# Tuning a nanobody against a Desulfovibrio piger antirestriction protein

The target is an antirestriction protein from Desulfovibrio piger.

Target sequence: MQIKDSIVAREAMMTSIIKHFGEVAPMVEHNVFSWMNFLSEDYDGGMWDYHELSNGGFYMTPPAGMYKVHQKGNMFCEVISAQLAGIIATYFSLYSLSLRDYEDAEFYYKYICLLNEYIDQLDPKSRKLVLSALD

Starting nanobody, numbered sequentially along the chain: QVQLAETGGGLVQPGGARTLSCAASESDADFIYAGWYRQAPGKPRELVAEISTKGSTLYGDSLKGRFTISRDNAANTVNLQMNNLAPEDTALYYCNAFLLPGGKFGNYWGQGTQVTVSS

Predicted structure:
């Protein structure tokens, strides 16, 4: 396993997300929440965690637990861990921002690529679930 | 073809109020988020407000609590209530939404509605 996944301490969360996204950090975070709201009816808010990846990537996870994720666009519907749900919601947030903020699309694609590298190292079952939701 | 239609723009006196409304042409389209942006001449486009499916909101820094975004489920619109308008609020206001019409995600912009605050 090449890429390490570190949960950001609470006192460092603001510094972490601003390091990655600067002035658009609140928008990135809000879009992750919006995607999670869309993807899972049993998501009910709560304290999220930030993850720093050793390749320079970043993603967020909802409160620990299992989530029924229903991606209505491709009919994916599975109960998955908070980690996988967070990867999917973060991926979709970056993707949708790349389509809205076209002048910054390369910036968002950088983070999508870093997240794809992490997805590729997940165990085969988890990787298949994530890729199926994103398809 | 999904289109976003803005209504509610026009000329308003300083201190006045306006409600902008945004509707998608397909009433059954799910949205992930929707919101309002504005662009004054010679300035970059800026976020005014955004709302998620479950009602969480994000506001732009320059609004000082004068604007409120909401969803009207009966009318199936995303509305921007603007209060205490000032000349600096003069801009072309755009609706933006990320939607799932017919099973494919897409980002959509309206044509914009002009709000002009005259002195």
């Amino acid at each position: 396993m090449q890429i390490k996944d570190s949960i950001v301490a609470r006192e460092a969360m603001m510094t972490s997300i601003i390091k990655h996204f600067g002035e658009v950090a609140p928008m990135v975070e809000h879009n992750v929440f919006s995607w999670m709201n869309f993807l899972s009816e049993d998501y009910d808010g709560g304290m999220w965690d930030y993850h720093e990846l050793s390749n320079g990537g970043f993603y967020m996870t909802p409160p620990a637990g299992m989530y029924k994720v229903h991606q209505k666009g491709n009919m994916f519907c599975e109960v998955i861990s908070a980690q996988l749900a967070g990867i999917i919601a973060t991926y979709f947030s970056l993707y949708s921002l790349s389509l809205r903020d076209y002048e910054d699309a390369e910036f968002y694609y950088k983070y999508i690529c870093l997240l794809n590298e992490y997805i590729d190292q997940l165990d085969p079952k988890s990787r298949k679930l994530v890729l199926s939701a994103l398809d | 073809q999904v289109q976003l239609a803005e209504t509610g723009g026009g000329l308003v006196q300083p201190g006045g109020a306006r409600t902008l409304s945004c509707a998608a042409s397909e009433s059954d389209a799910d949205f992930i988020y929707a919101g309002w942006y504005r662009q004054a001449p010679g300035k970059p486009r800026e976020l005014v407000a955004e709302i998620s499916t479950k009602g969480s909101t994000l506001y732009g820094d320059s609004l000082k609590g004068r604007f409120t975004i909401s969803r009207d489920n009966a009318a199936n619109t995303v509305n921007l209530q603007m209060n205490n308008l000032a000349p600096e609020d003069t801009a072309l206001y755009y609706c933006n939404a990320f939607l799932l019409p017919g099973g494919k995600f897409g980002n959509y912009w309206g044509q914009g509605t002009q709000v002009t605050v005259s002195s």

Every structure and binding effect here is computed, not measured.

## Trial 1: Y33N

In the binder's CDR1, Y33 touches target N31, S34 and R100 and hydrogen-bonds to S96. With Y33N, the design is predicted to bind more weakly. Asparagine hydrogen-bonds to N31 and still meets S34, but loses S96 and R100, probably because it lacks tyrosine's reach.

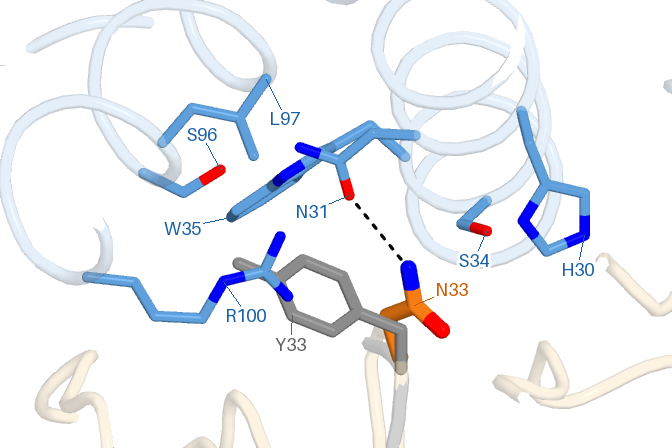
Y33N near target N31, S34, S96 and R100, with the old side chain gray, the new one orange and target residues blue. These views use one predicted model apiece and draw its polar contacts as dashes; the text follows the consensus of the predictions, so the two can differ.

## Trial 2: N107F

CDR3 residue N107 rests against the target's L99 and R100. The modelled interface deteriorates sharply with N107F, leaving no reliable binding arrangement. A bulky ring may not fit here.

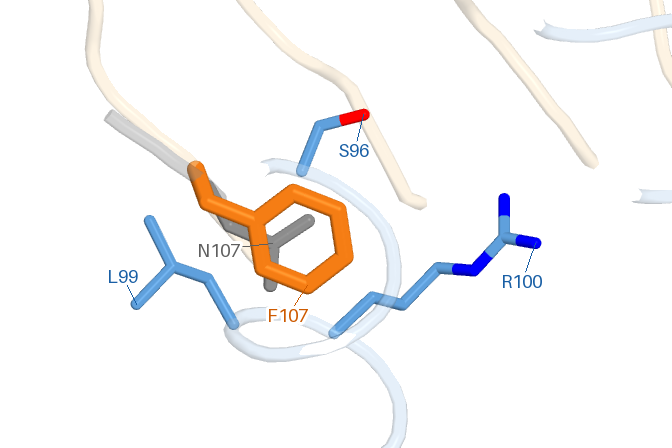
N107F overlaid on the earlier pose, beside target S96, L99 and R100.

## Trial 3: I32V and T53S

The binder's I32 (CDR1) contacts target S34, W35 and F38, while its T53 (CDR2) has no consistent partner. I32V and T53S together are predicted to bind more tightly, giving a new working design. Valine keeps W35 and F38, and serine grazes N37 and F38. The contacts don't explain the gain, and neither mutation can be credited alone.

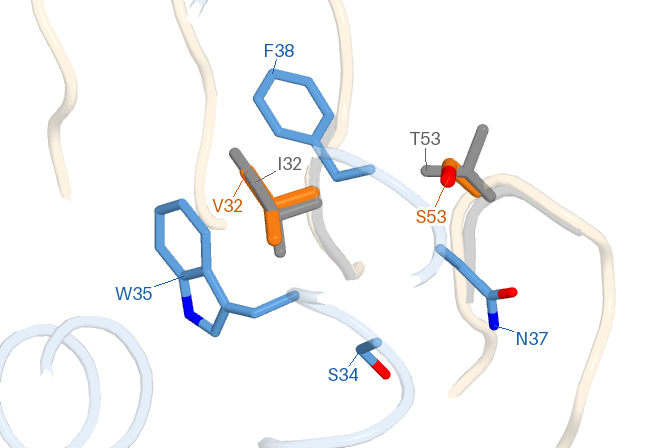
I32V and T53S with target S34, W35, N37 and F38.

## Trial 4: L58R

L58, in CDR2, lies against target M27 and H30. The L58R variant is predicted to bind far more weakly and has no dependable pose. Charged arginine is plausibly a poor match for the greasy methionine.

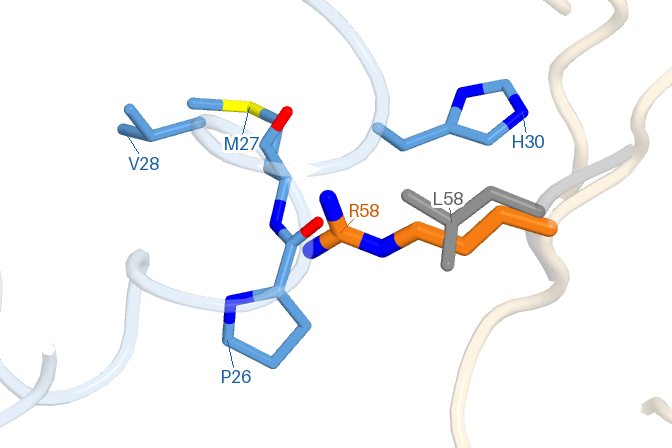
L58R overlaid on the earlier pose, near target P26, M27 and H30.

## Trial 5: F105Y and N107D

Both mutations fall in CDR3, where F105 touches target W35, F38, Q71 and F92, and N107 touches L99 and R100. The modelled interface improves, and both join the working design.

Y105 keeps W35 and F38, trades F92 for G73 and hydrogen-bonds to Q71. D107 stays against R100, without a salt bridge. Tyrosine may suit a site that is aromatic with a polar edge, though this trial cannot separate the mutations.

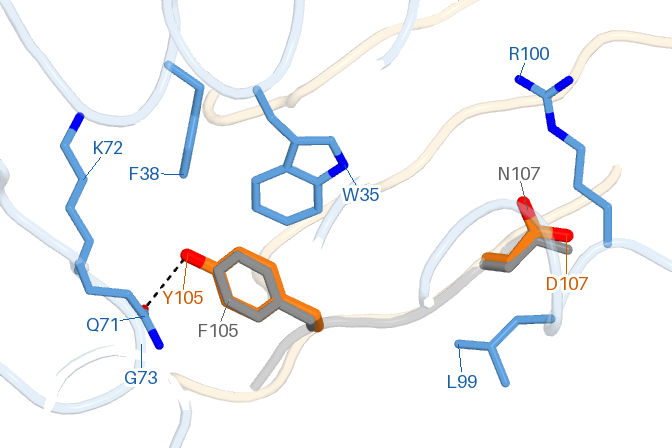
F105Y and N107D with target W35, F38, Q71, G73, L99 and R100.

## Trial 6: F98I

The ring of CDR3's F98 sits among target W35, S96 and L99. F98I is predicted to bind much more weakly, and no trustworthy pose emerges. Isoleucine is also hydrophobic, so the site probably needs the ring's size and flat shape.

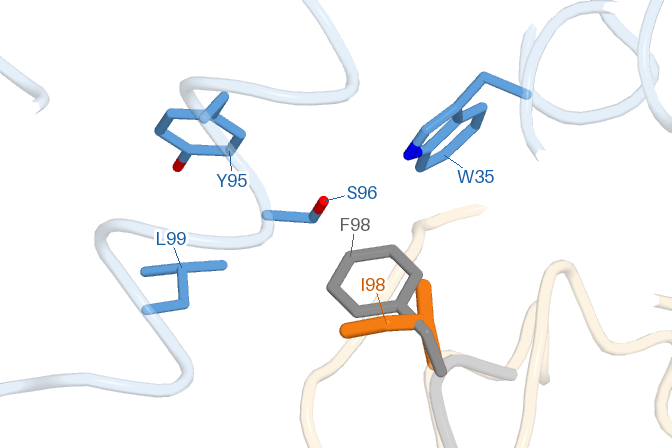
F98I beside target W35, Y95, S96 and L99.

## Trial 7: S52V and L100K

S52 in CDR2 touches target S34 and hydrogen-bonds to N37; L100 in CDR3 contacts target F38, K72 and G73. With S52V and L100K, the modelled interface deteriorates badly and the binder's placement becomes uncertain. Valine cannot make serine's hydrogen bond, and lysine brings positive charge near K72. Either could be responsible.

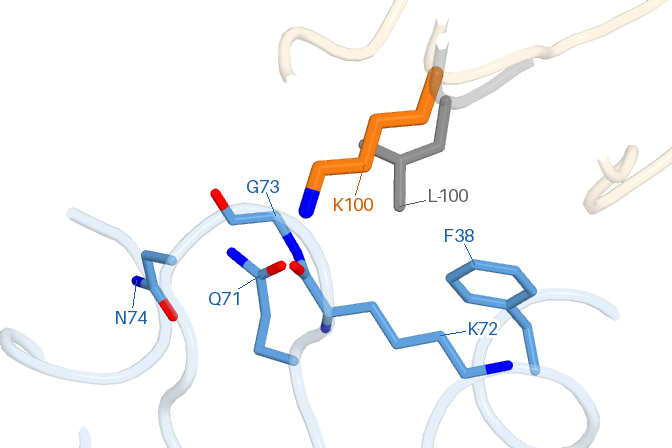
L100K overlaid on the earlier pose, near target F38, K72 and G73.

## Trial 8: F98V and G103L

In CDR3, F98 contacts target W35, S96 and L99, while G103 only brushes G73. The F98V and G103L variant is predicted to bind far more weakly. L103 now leans on G73, but V98 retains only W35. The lost ring is the likelier cause, given F98I, although G103L may contribute.

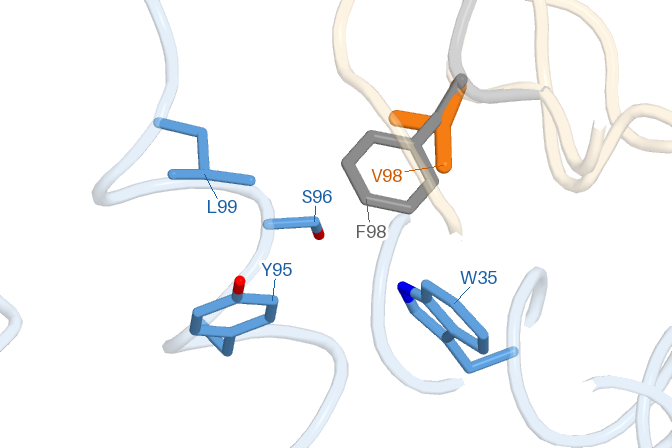
F98V with target W35, Y95, S96 and L99.

## Trial 9: S52D

The binder's S52 touches target S34 and hydrogen-bonds to N37. With S52D, the modelled interface improves greatly, and this becomes the working design.

Aspartate nestles against both S34 and N37 and hydrogen-bonds to each. Its carboxylate, a strong acceptor, seems well matched to these polar side chains. Elsewhere, the binder's T57 gains a backbone hydrogen bond to target H30 and F98 reaches target Y95, though the binder's E50 loses its bond to H30.

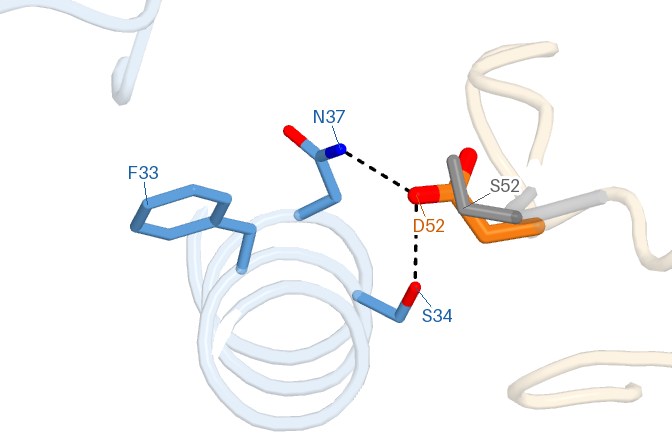
S52D beside target F33, S34 and N37.

## Trial 10: L58Y

L58Y replaces the binder leucine that meets target M27 and H30. Predicted binding is essentially unchanged, so the working design keeps leucine. Tyrosine holds both contacts, adds P26 and hydrogen-bonds to the M27 backbone. The site apparently tolerates a large uncharged residue without rewarding the extra contacts.

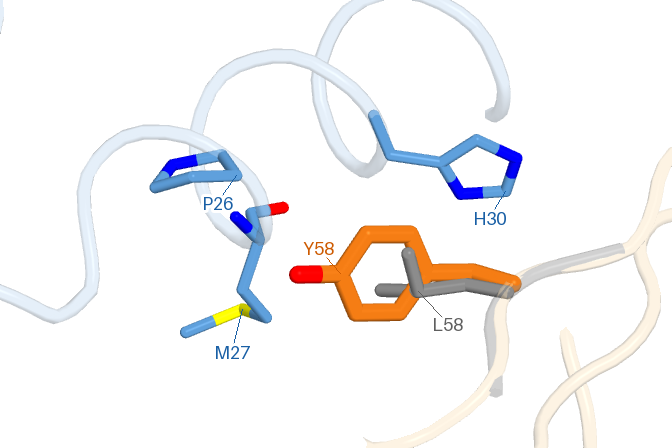
L58Y with target P26, M27 and H30.

## Trial 11: F31M and F98Q

CDR1's F31 grazes target F38, and CDR3's F98 now contacts W35, Y95, S96 and L99. Combining F31M with F98Q gives a design predicted to bind more weakly. M31 remains peripheral, Q98 loses Y95 and L99, and the binder's D30 loses its salt bridge to target K72. Glutamine probably covers this hydrophobic patch less well, but its effect is not isolated.

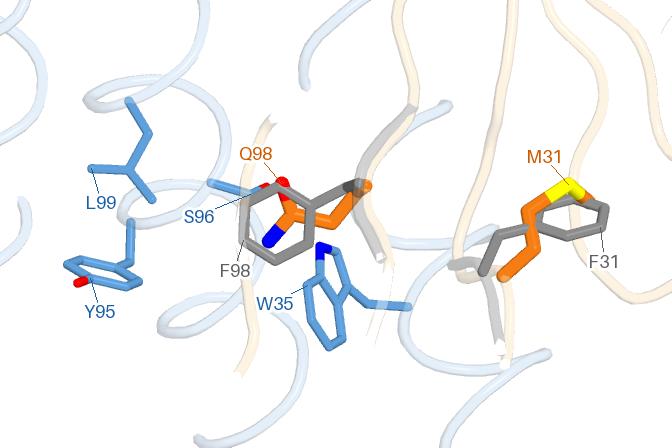
F98Q and F31M, shown with target W35, Y95, S96 and L99.

## Trial 12: L58P and L100P

Prolines replace the binder's L58, which touches target M27 and H30, and its L100, which touches K72 and G73. The modelled interface deteriorates markedly. P58 loses M27, while P100 meets W35, F38 and G73. Hydrogen bonds from binder D52 to target S34 and binder S56 to target H30 disappear. Proline's rigid backbone may distort either loop.

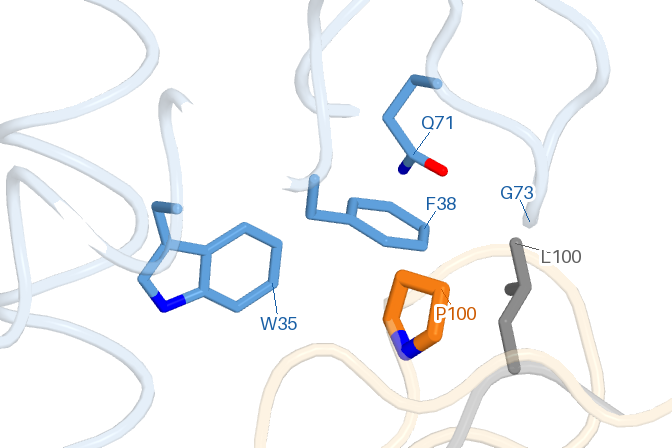
L100P near target W35, F38, Q71 and G73, with the old binder overlaid on the new pose.

## Trial 13: K54E

K54 in CDR2 lies along target N37 and hydrogen-bonds to the backbone of loop residues S40, E41 and Y43. The K54E variant is predicted to bind much more weakly. Glutamate keeps only the N37 contact. Lysine's amine likely donates to backbone carbonyls, which a carboxylate cannot do.

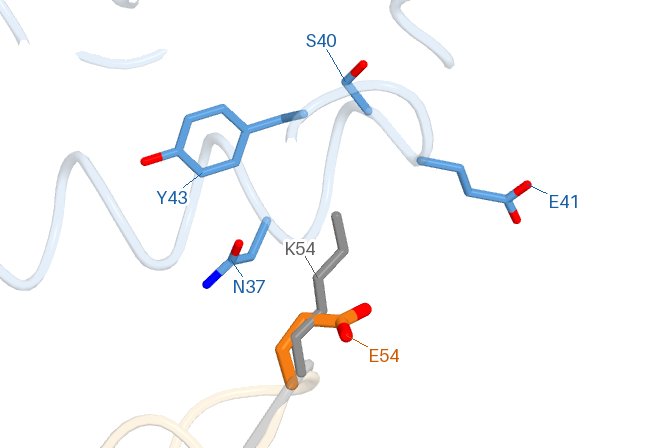
K54E with target N37, S40, E41 and Y43.

## Trial 14: K54N and L100Q

K54N changes the binder lysine bonded to the target's S40, E41 and Y43 backbone, and L100Q changes the leucine beside K72 and G73. Here the modelled interface deteriorates severely. N54 touches only N37, and Q100 shifts to target F38. Asparagine can donate hydrogen bonds but is probably too short to reach the loop; L100Q may add to the loss.

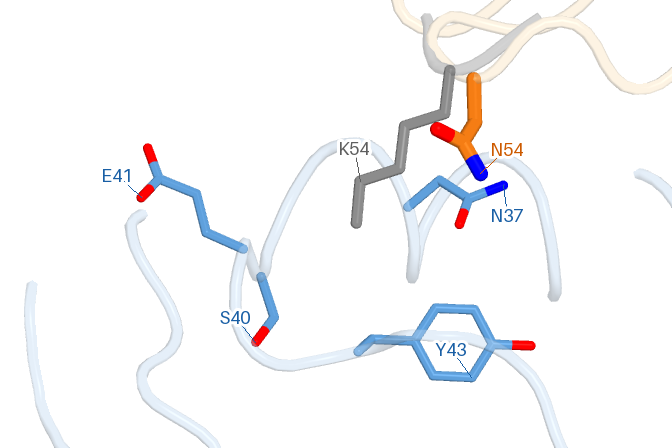
K54N with target N37, S40, E41 and Y43.

## Trial 15: D107N

The binder's D107 currently touches target L99 and R100, and D107N restores the starting residue. The modelled interface is about as good as before, so aspartate stays. Asparagine makes the same contacts, suggesting that charge matters little here and that F105Y supplied the gain in trial 5.

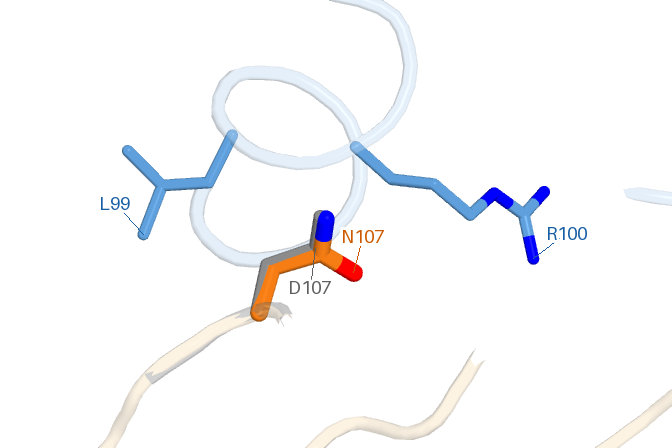
D107N beside target L99 and R100.

## Trial 16: F98D and Y105T

In CDR3, F98 contacts target W35, Y95, S96 and L99, while Y105 touches W35 and F38 and hydrogen-bonds to Q71. With F98D and Y105T, the nanobody is predicted to bind far more weakly. D98 only skims W35 and S96, and T105 keeps just W35. Small polar residues probably leave this hydrophobic surface poorly covered, though the loss cannot be divided between them.

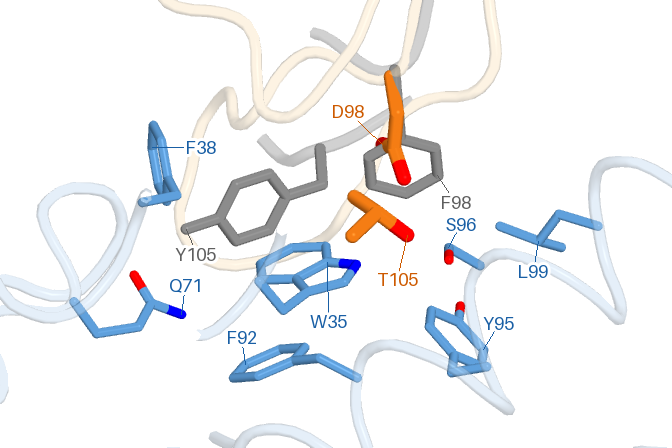
F98D and Y105T with target W35, F38, Q71, Y95, S96 and L99.

## What this target wants

The best design comes from trial 9 and carries I32V, S52D, T53S, F105Y and N107D. It is predicted to bind much more tightly than the starting nanobody, with a confidently modelled interface.

Final sequence: QVQLAETGGGLVQPGGARTLSCAASESDADFVYAGWYRQAPGKPRELVAEIDSKGSTLYGDSLKGRFTISRDNAANTVNLQMNNLAPEDTALYYCNAFLLPGGKYGDYWGQGTQVTVSS

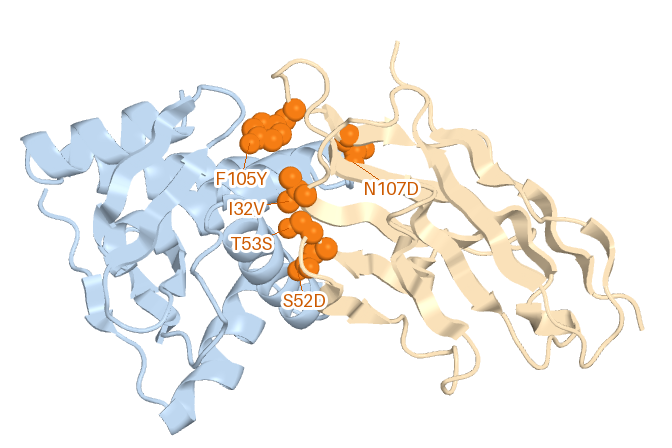
The final complex, with the target pale blue, the binder pale orange and side chains that differ from the start as orange spheres.

The predictions favor aromatic rings around target W35: phenylalanine at binder position 98, and tyrosine at 105, where it also bonds to target Q71. The binder's V32 adds hydrophobic cover over W35 and F38, while its Y33 reaches target S96 and R100.

In CDR2, they favor aspartate at 52, accepting hydrogen bonds from target S34 and N37, and lysine at 54, donating them to the target's loop backbone. Binder position 58 takes leucine or tyrosine, and 107 takes aspartate or asparagine. Salt bridges from binder D30 to target K72 and binder E50 to target R100 are present in the best model, but neither residue was varied.

The predictions argue against losing the ring at binder position 98, asparagine at 33, a shorter or acidic residue at 54, arginine at 58 and phenylalanine at 107. Leucine is the cautious choice at binder position 100, although its replacements were only tried alongside other mutations.